Substitution Workshop: A Nanobody Against a PPC Domain-Containing Protein

The target is a PPC domain-containing protein from Thermotogae.

Target sequence: MIYREDERILFIRMDDGENFVENLEKVLREAGVTSGVIISGVGMLRDLEIGWFNVEKMVYEKEQISVPHELVSISGNISLLEGNPFPHMHVSHAGPSRALSGGHLFSGIVCNTVELFILKAPLLELKRVASKGFKALE

Starting binder, a nanobody, with residues numbered sequentially along the chain: DVQLVESGGGVVQPGGSLRLSCVASGYLSGFSIVGWYRQAPGKEREKVAHIWKSGLTAYADSAKGRFTISRDESKNTVYLQMNSLRPEDTAAYYCRALHVERRRLYWGQGTLVTVSS

Backbone model:
């Protein structure tokens, strides 16, 4: 994994076999990114854990996807959760059939590479609080 | 044990200057970002200025052109130089920092700044 930054942008490239979410959280701490927006992310992920929030049950329903999928898009934001940088992310992804799927990203392993660009927003004070089975941004 | 201790607050007249200090009890290099925040009576706490370990800085609009944040690694200290002070700058000023290895946000206990004639 490598990362580079200027005043506004954090760039991250992750390598094959790296834990996507854990490495992202580590870079956010090291670079001091406490608030921000994920502008783009492309690459491949395997061993995906994707969630859908069931509004009737007020819980996430999770799915495991072992085979590698293209990371077609990622949207997300960075905020503080219990004093740490926390990425809230939704992804779209496609496997060998190229059918698109997506949801809330809980975990994944980098396959081949992933490349991320993050806009830093240090003057926003954004934090996560527990609310009704999910963690809302304030 | 990791602590942040603010000092340098006091009473000044409008147009005056103060320099606040935030001393880290461990190494300042353990923190990736250090910020100054303030809270006036009856108001929410607001951001003033931030400095990253890289030396990059960011300022709230209310601080731009009047306040300067800086760091001195040899003294494990982050400073806030406040010039051209106004009555609306009256507040308790707090230091906040993110410790990389401890994965924890630390706050100081604050130092009071009063700007009055």
């Amino acid at each position: 994994m490598i990362y580079r930054e200027d005043e506004r942008i954090l760039f991250i490239r992750m390598d094959d076999g790296e834990n996507f979410v854990e490495n992202l959280e580590k870079v956010l701490r090291e670079a001091g990114v406490t608030s921000g927006v994920i502008i783009s992310g492309v690459g491949m992920l395997r061993d995906l854990e994707i969630g859908w929030f069931n509004v009737e049950k007020m819980v996430y329903e999770k799915e495991q996807i072992s085979v590698p999928h293209e990371l077609v898009s990622i949207s997300g934001n960075i905020s503080l959760l219990e004093g740490n940088p926390f990425p809230h992310m939704h992804v779209s992804h496609a496997g060998p059939s190229r059918a698109l799927s997506g949801g809330h990203l809980f975990s994944g392993i980098v396959c081949n590479t992933v490349e991320l660009f993050i806009l830093k927003a240090p003057l926003l004070e954004l934090k996560r609080v527990a609310s009704k089975g999910f963690k809302a941004l304030e | 044990d990791v602590q942040l201790v603010e000092s340098g607050g006091g009473v000044v007249q409008p147009g005056g200057s103060l320099r606040l200090s935030c001393v880290a009890s461990g190494y300042l290099s353990g923190f990736s970002i250090v910020g100054w925040y303030r809270q006036a009576p009856g108001k929410e706490r607001e951001k003033v200025a931030h400095i990253w370990k890289s030396g990059l800085t960011a300022y709230a609009d209310s601080a731009k052109g009047r306040f300067t944040i800086s760091r001195d690694e040899s003294k494990n200290t982050v400073y806030l130089q406040m010039n051209s002070l106004r009555p609306e700058d009256t507040a308790a000023y707090y230091c906040r920092a993110l410790h990389v290895e401890r994965r924890r946000l630390y706050w100081g206990q604050g130092t009071l700044v009063t700007v009055s004639s």

No binding was measured for this handout: the structures and the effects described are all output from a structure prediction model.

1. What happens when K53R/L56T/R103K is introduced into the parent sequence (the best design so far, here the starting binder), changing Lys53 and Leu56 in CDR2 and Arg103 in CDR3? Result: the combination is predicted to boost binding, and it becomes the new parent sequence. Lys53 has no steady contact with the target, whereas the Arg53 side chain hydrogen-bonds to the backbone of target Glu30. Leu56 packs against target Glu7, and Thr56 only grazes it. At position 103 little changes: Lys, like Arg, lies along target Arg29 despite the matching positive charge, and its backbone still hydrogen-bonds to target Asn84. The new Arg53 bond may help, but the three substitutions arrive together, so none can be credited alone.

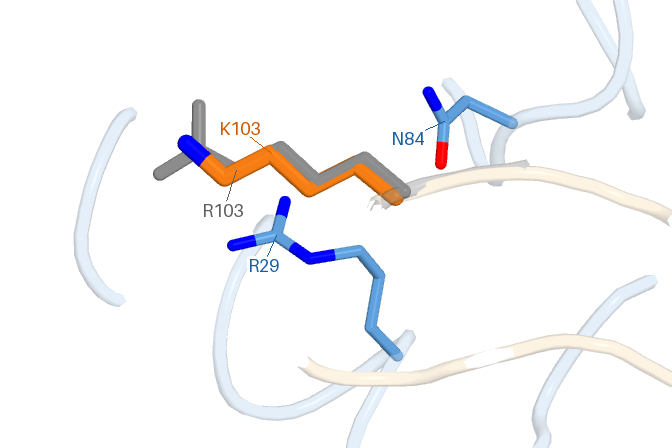
Close-up of R103K near target Arg29 and Asn84, with the old side chain in gray, the new one in orange and the target's residues in blue. Here and below, any dashes link polar atoms that lie close in one sampled model; some don't hold up in repeat predictions, and the text doesn't count them.

2. What does W52L do, replacing the large aromatic Trp52 of CDR2 with a smaller aliphatic residue? Result: this single substitution is predicted to stabilize the complex by a large margin, and it is carried forward. Trp52 hydrogen-bonds through its side chain to the backbone of target Ala31 and Gly32, and packs on target Gly32 and Pro122. Leu52 makes only light contact with Ala31 and Gly32. Nearby, binder Tyr37 now packs on target Glu125 and His50 on target Pro122, while Lys47 loses its packing on Leu123 and its hydrogen bond to the backbone of Leu124. The direct contacts at position 52 shrink, so they do not explain the gain; a smaller side chain possibly suits this spot better.

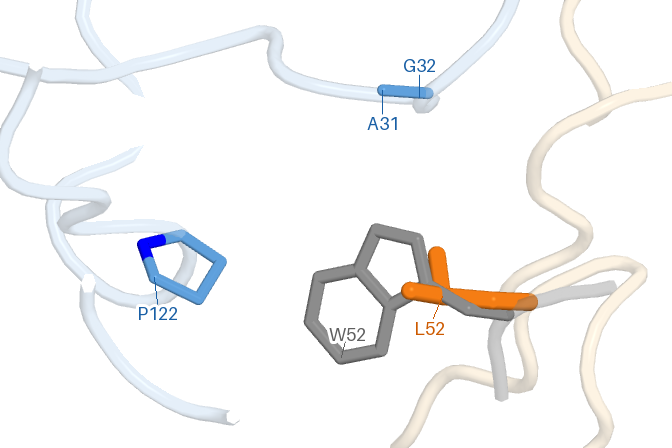
Close-up of W52L near target Ala31, Gly32 and Pro122.

3. Can an aromatic residue stand in for a charged one at position 96 of CDR3, as R96Y tests? Result: no, the substitution is predicted to diminish binding severely, and the parent sequence stays as it is. Arg96 forms a salt bridge with target Glu125. The model gives no reliable placement for the Tyr96 variant, so its new contacts cannot be read. The likely reason is charge: Tyr is neutral and cannot replace the salt bridge.

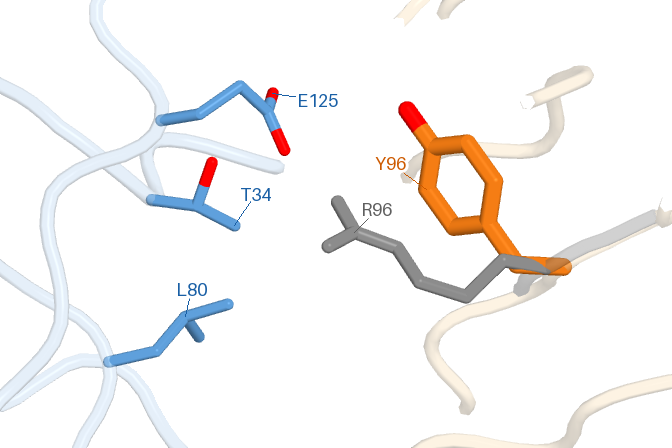
Close-up of R96Y, laid onto the earlier design's pose, near target Thr34, Leu80 and Glu125.

4. How does the complex respond to S32K/V100D/K103A, one substitution in CDR1 and two in CDR3? Result: the set is predicted to destabilize the complex strongly, and it is not kept. In the parent sequence, the Ser32 side chain hydrogen-bonds to the backbone of target Arg29 and packs on Glu30, Val100 also packs on Glu30, and Lys103 packs on Arg29 while its backbone bonds to Asn84. The variant has no dependable modelled pose. Asp100 would place a negative charge near the negative Glu30, which may contribute, though the three effects cannot be separated.

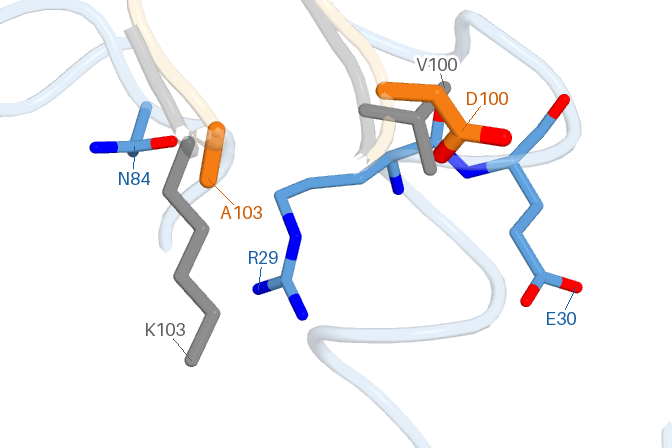
Close-up of K103A and V100D, laid onto the earlier design's pose, near target Arg29, Glu30 and Asn84.

5. What follows from S32G/I33Q, which trims one CDR1 residue and makes its neighbor polar? Result: binding is predicted to improve clearly, and both substitutions join the parent sequence. Ser32 gives up its hydrogen bond to the backbone of target Arg29 and its packing on Glu30; binder Gly32 only brushes target residues 29 to 32. Ile33 packs on target Gly32, while the Gln33 side chain hydrogen-bonds to that residue's backbone. Elsewhere, Leu52 now packs on target Gly32, Ala58 packs on Pro122, and the Val100 backbone bonds to Arg29. In exchange, Arg53 loses its bond to the Glu30 backbone and Lys103 loses its backbone bond to Asn84. Polar Gln33 may suit the exposed backbone here, but the pair is not tested separately.

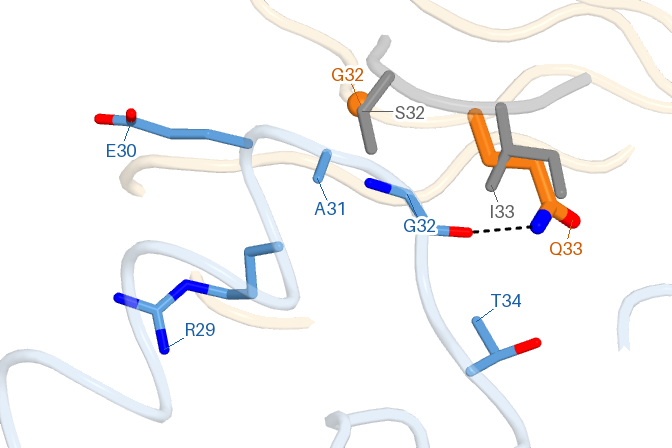
Close-up of S32G and I33Q near target Arg29, Glu30, Ala31, Gly32 and Thr34.

6. Does Y59T/R96V/R104K, with one change in CDR2 and two in CDR3, suit the target? Result: the combination is predicted to diminish binding, so the parent sequence stands. Position 59 touches target Leu123 lightly before and after, and position 104 does the same with Gly83. The clear difference is at 96, where Arg has a salt bridge with Glu125 and Val has no steady target contact. New packing of Ala58 on Leu123 and Leu98 on Arg29 does not make up for it. Losing the charge pair is the probable cause, though the other two substitutions may contribute.

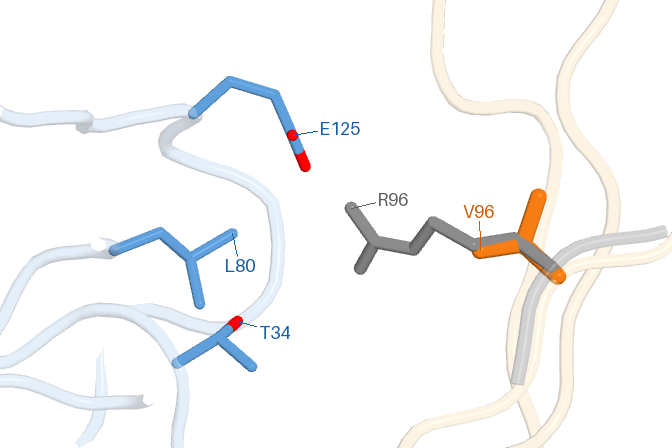
Close-up of R96V near target Thr34, Leu80 and Glu125.

7. What if two positive CDR3 residues become neutral through R96S/K103Y? Result: the complex is predicted to be strongly destabilized, and neither substitution is retained. Arg96 holds the salt bridge with target Glu125, and Lys103 packs on target Arg29 despite their like charges. No trustworthy pose emerges for the variant. Ser96 cannot form a salt bridge, which may account for part of the loss; the share due to Tyr103 is unknown.

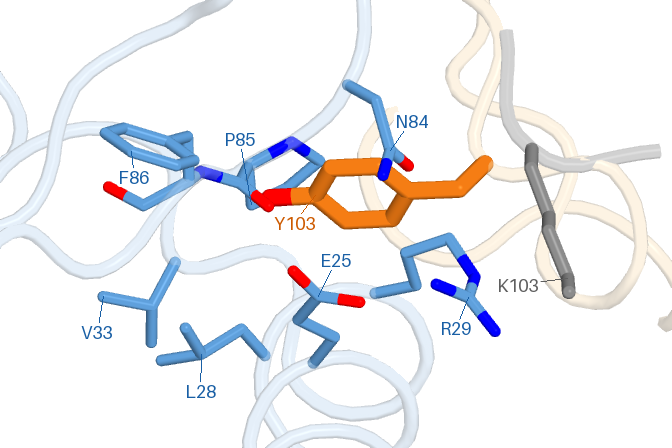
Close-up of K103Y, laid onto the earlier design's pose, near target residues including Arg29, Asn84 and Pro85.

8. Does V34I, a slightly larger aliphatic residue in CDR1, matter? Result: hardly; predicted binding is about unchanged, and the parent sequence is kept. Neither Val34 nor Ile34 has a steady contact with the target. The packing of Ala58 on target Pro122 disappears, with no appreciable predicted cost. The two residues are alike in character and differ little in size, which fits the neutral outcome.

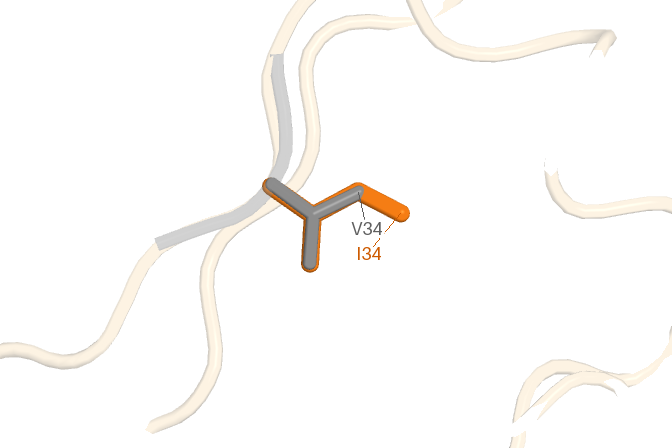
Close-up of V34I, where no target residue is close enough to be drawn.

9. How does L52H/Y59R/L105F fare, with two substitutions in CDR2 and one in CDR3? Result: it is predicted to diminish binding greatly, and it is dropped. Leu52 packs on target Gly32; His52 does too, and adds a side-chain hydrogen bond to the backbone of Ala31. Position 59 still only grazes Leu123. Leu105 packs on target Leu80 and Gly83 and shares a backbone-to-backbone hydrogen bond with Gly83; Phe105 keeps the packing but not the bond. That lost bond may matter, yet the contacts do not fully explain so large a drop.

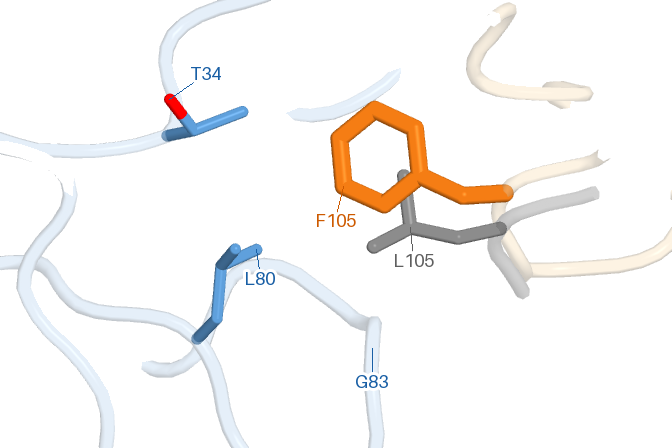
Close-up of L105F near target Thr34, Leu80 and Gly83.

10. Can three lightly engaged positions be changed at once, as in R53Y/Y59L/R104N? Result: the trio is predicted to destabilize the complex severely, and the parent sequence remains. Beforehand, Arg53 lightly touches target Glu30, Tyr59 lightly touches Leu123 and Arg104 lightly touches Gly83. The variant has no confidently modelled pose, and such slight contacts do not explain the size of the loss.

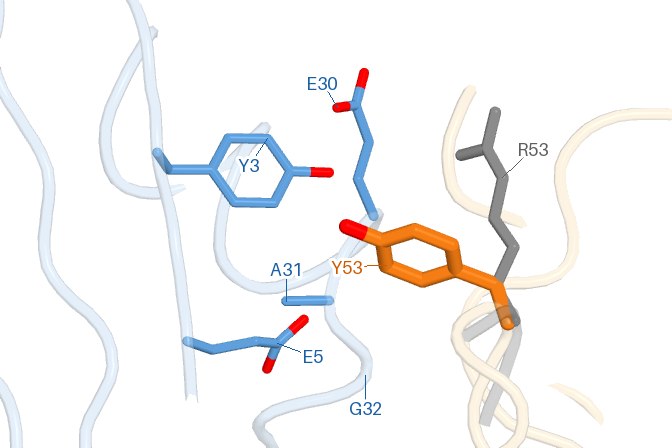
Close-up of R53Y, laid onto the earlier design's pose, near target residues including Glu30, Ala31 and Gly32.

11. What does Q33T/R96T/K103W do across CDR1 and CDR3? Result: binding is predicted to fall sharply, and nothing is carried forward. The parent sequence has the Gln33 side chain bonded to the backbone of target Gly32, the Arg96 salt bridge with Glu125, and Lys103 packed on Arg29. The model cannot place the variant with confidence. Neutral Thr96 cannot preserve the salt bridge, a likely contributor among three inseparable changes.

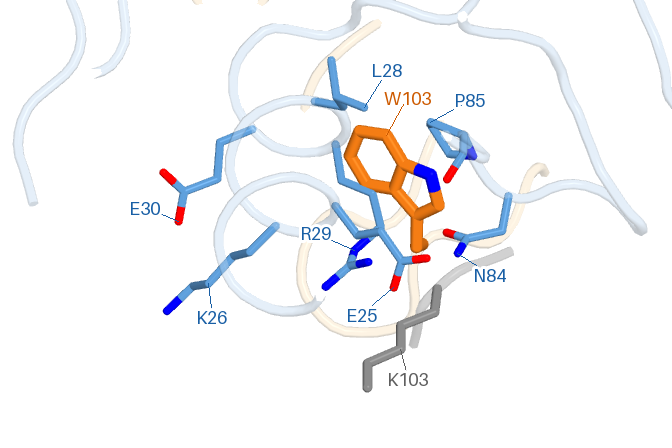
Close-up of K103W, laid onto the earlier design's pose, near target residues including Arg29, Glu30 and Asn84.

12. Is G30D/Q33L/R53K a good exchange in CDR1 and CDR2? Result: it is predicted to diminish binding, and the parent sequence is unchanged. Position 30 has no steady target contact either way. Gln33 hydrogen-bonds to the backbone of target Gly32, whereas Leu33 packs on that residue. Lys53 gains a salt bridge with Glu30, which Arg53 only grazes, and Leu98 gains packing on Arg29. Lys47 stops packing on Glu125, and Ala58 on Pro122. Nonpolar Leu33 cannot replace the hydrogen bond, a possible reason, but the set does not isolate it.

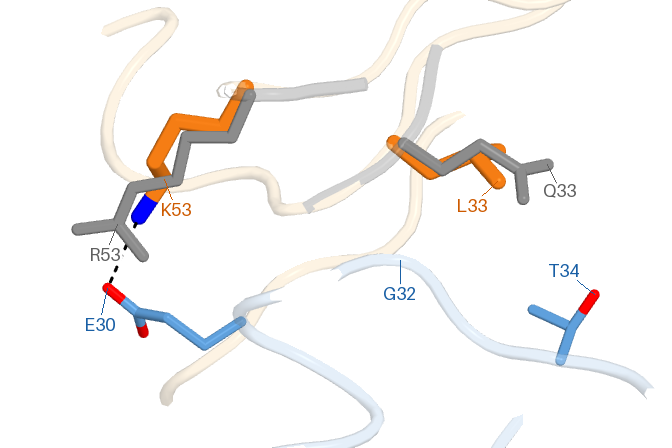
Close-up of Q33L and R53K near target Glu30, Gly32 and Thr34.

13. What is the effect of R53N/V100T, one substitution in CDR2 and one in CDR3? Result: the pair is predicted to destabilize the complex, and it is set aside. Asn53 touches target Glu30 as lightly as Arg53 does. Thr100 retains both the backbone hydrogen bond to Arg29 and the packing on Glu30, and Leu98 even gains packing on target Gly32. These contacts do not explain the decline; losing a positive charge near Glu30 is one possibility.

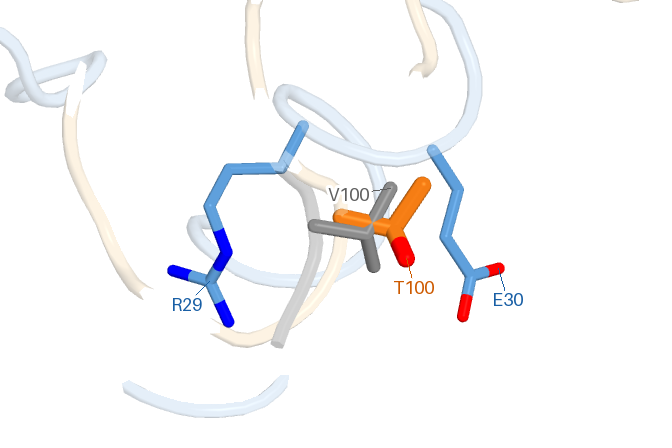
Close-up of V100T near target Arg29 and Glu30.

14. Can binder Gly32 in CDR1 accept a polar side chain, as G32N asks? Result: this lone substitution is predicted to diminish binding by a large amount, and Gly32 stays. Asn32 actually gains contacts: side-chain hydrogen bonds to the backbone of target Arg29 and Glu30, and packing on target Gly32. Gln33 also bonds to Thr34, Arg53 bonds to the Glu30 backbone, and Leu98 packs on Arg29, while Val100 no longer packs on Glu30. The contact changes do not account for the loss; the added bulk may be unwelcome.

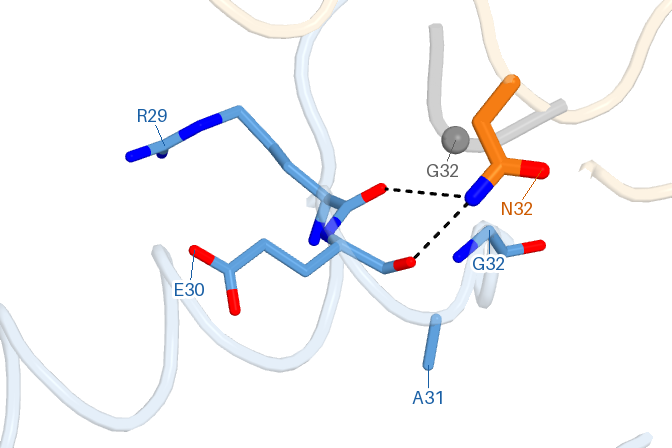
Close-up of G32N near target Arg29, Glu30, Ala31 and Gly32.

15. What happens when L52R/L98Q makes two aliphatic positions polar, one in CDR2 and one in CDR3? Result: the complex is predicted to be heavily destabilized, and the parent sequence is retained. Leu52 packs on target Gly32 and Leu98 on target Pro85. The variant lacks a credible pose. Polar side chains probably suit these packing spots less well, although the two substitutions are not separated.

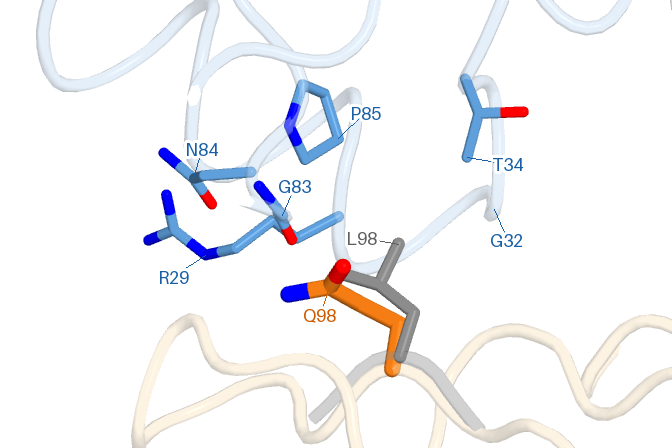
Close-up of L98Q, laid onto the earlier design's pose, near target residues including Gly32, Asn84 and Pro85.

The best design overall is the one reached at step 5. It carries S32G/I33Q/W52L/K53R/L56T/R103K and is predicted to bind far better than the starting binder.

Final sequence: DVQLVESGGGVVQPGGSLRLSCVASGYLSGFGQVGWYRQAPGKEREKVAHILRSGTTAYADSAKGRFTISRDESKNTVYLQMNSLRPEDTAAYYCRALHVERKRLYWGQGTLVTVSS

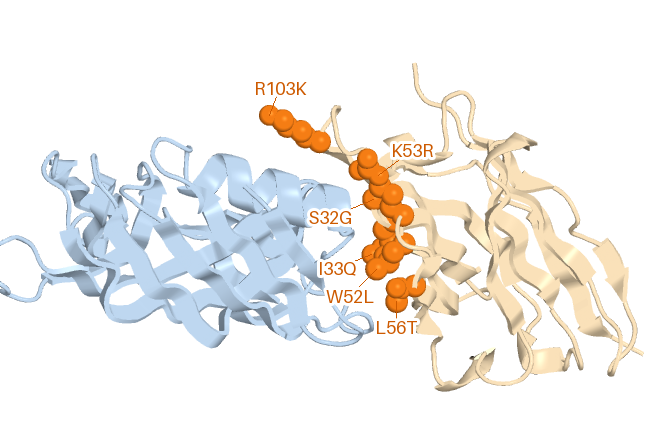
The whole final complex, with the target in pale blue, the binder in pale orange, and the side chains that differ from the start as orange spheres.

What does this target want from a binder? The predictions favor a positive side chain facing target Glu125. Arg96 is the clearest case: Tyr fails there alone, and Val, Ser and Thr appear only in losing combinations. Lys47 and Tyr37 also engage Glu125 but are never varied. At position 52 the predictions favor Leu: it outdoes Trp in a direct comparison, while His and Arg occur only in losing sets. Position 32 favors Gly over Asn, even though Asn makes more contacts, a reminder that counting contacts is not enough.

Other preferences are less certain because the substitutions came together. They lean toward polar Gln33 at the backbone of target Gly32, aliphatic Leu98 and Leu105 against Pro85 and the Leu80/Gly83 patch, Val100 beside Glu30, and a positive residue at 53. Lys103 is retained even though it lies beside like-charged Arg29; Ala, Tyr and Trp there all belong to losing sets. Position 34 tolerates a small aliphatic change. Above all, the predictions advise against giving up the charge at 96, adding bulk at 32, or restoring Trp at 52.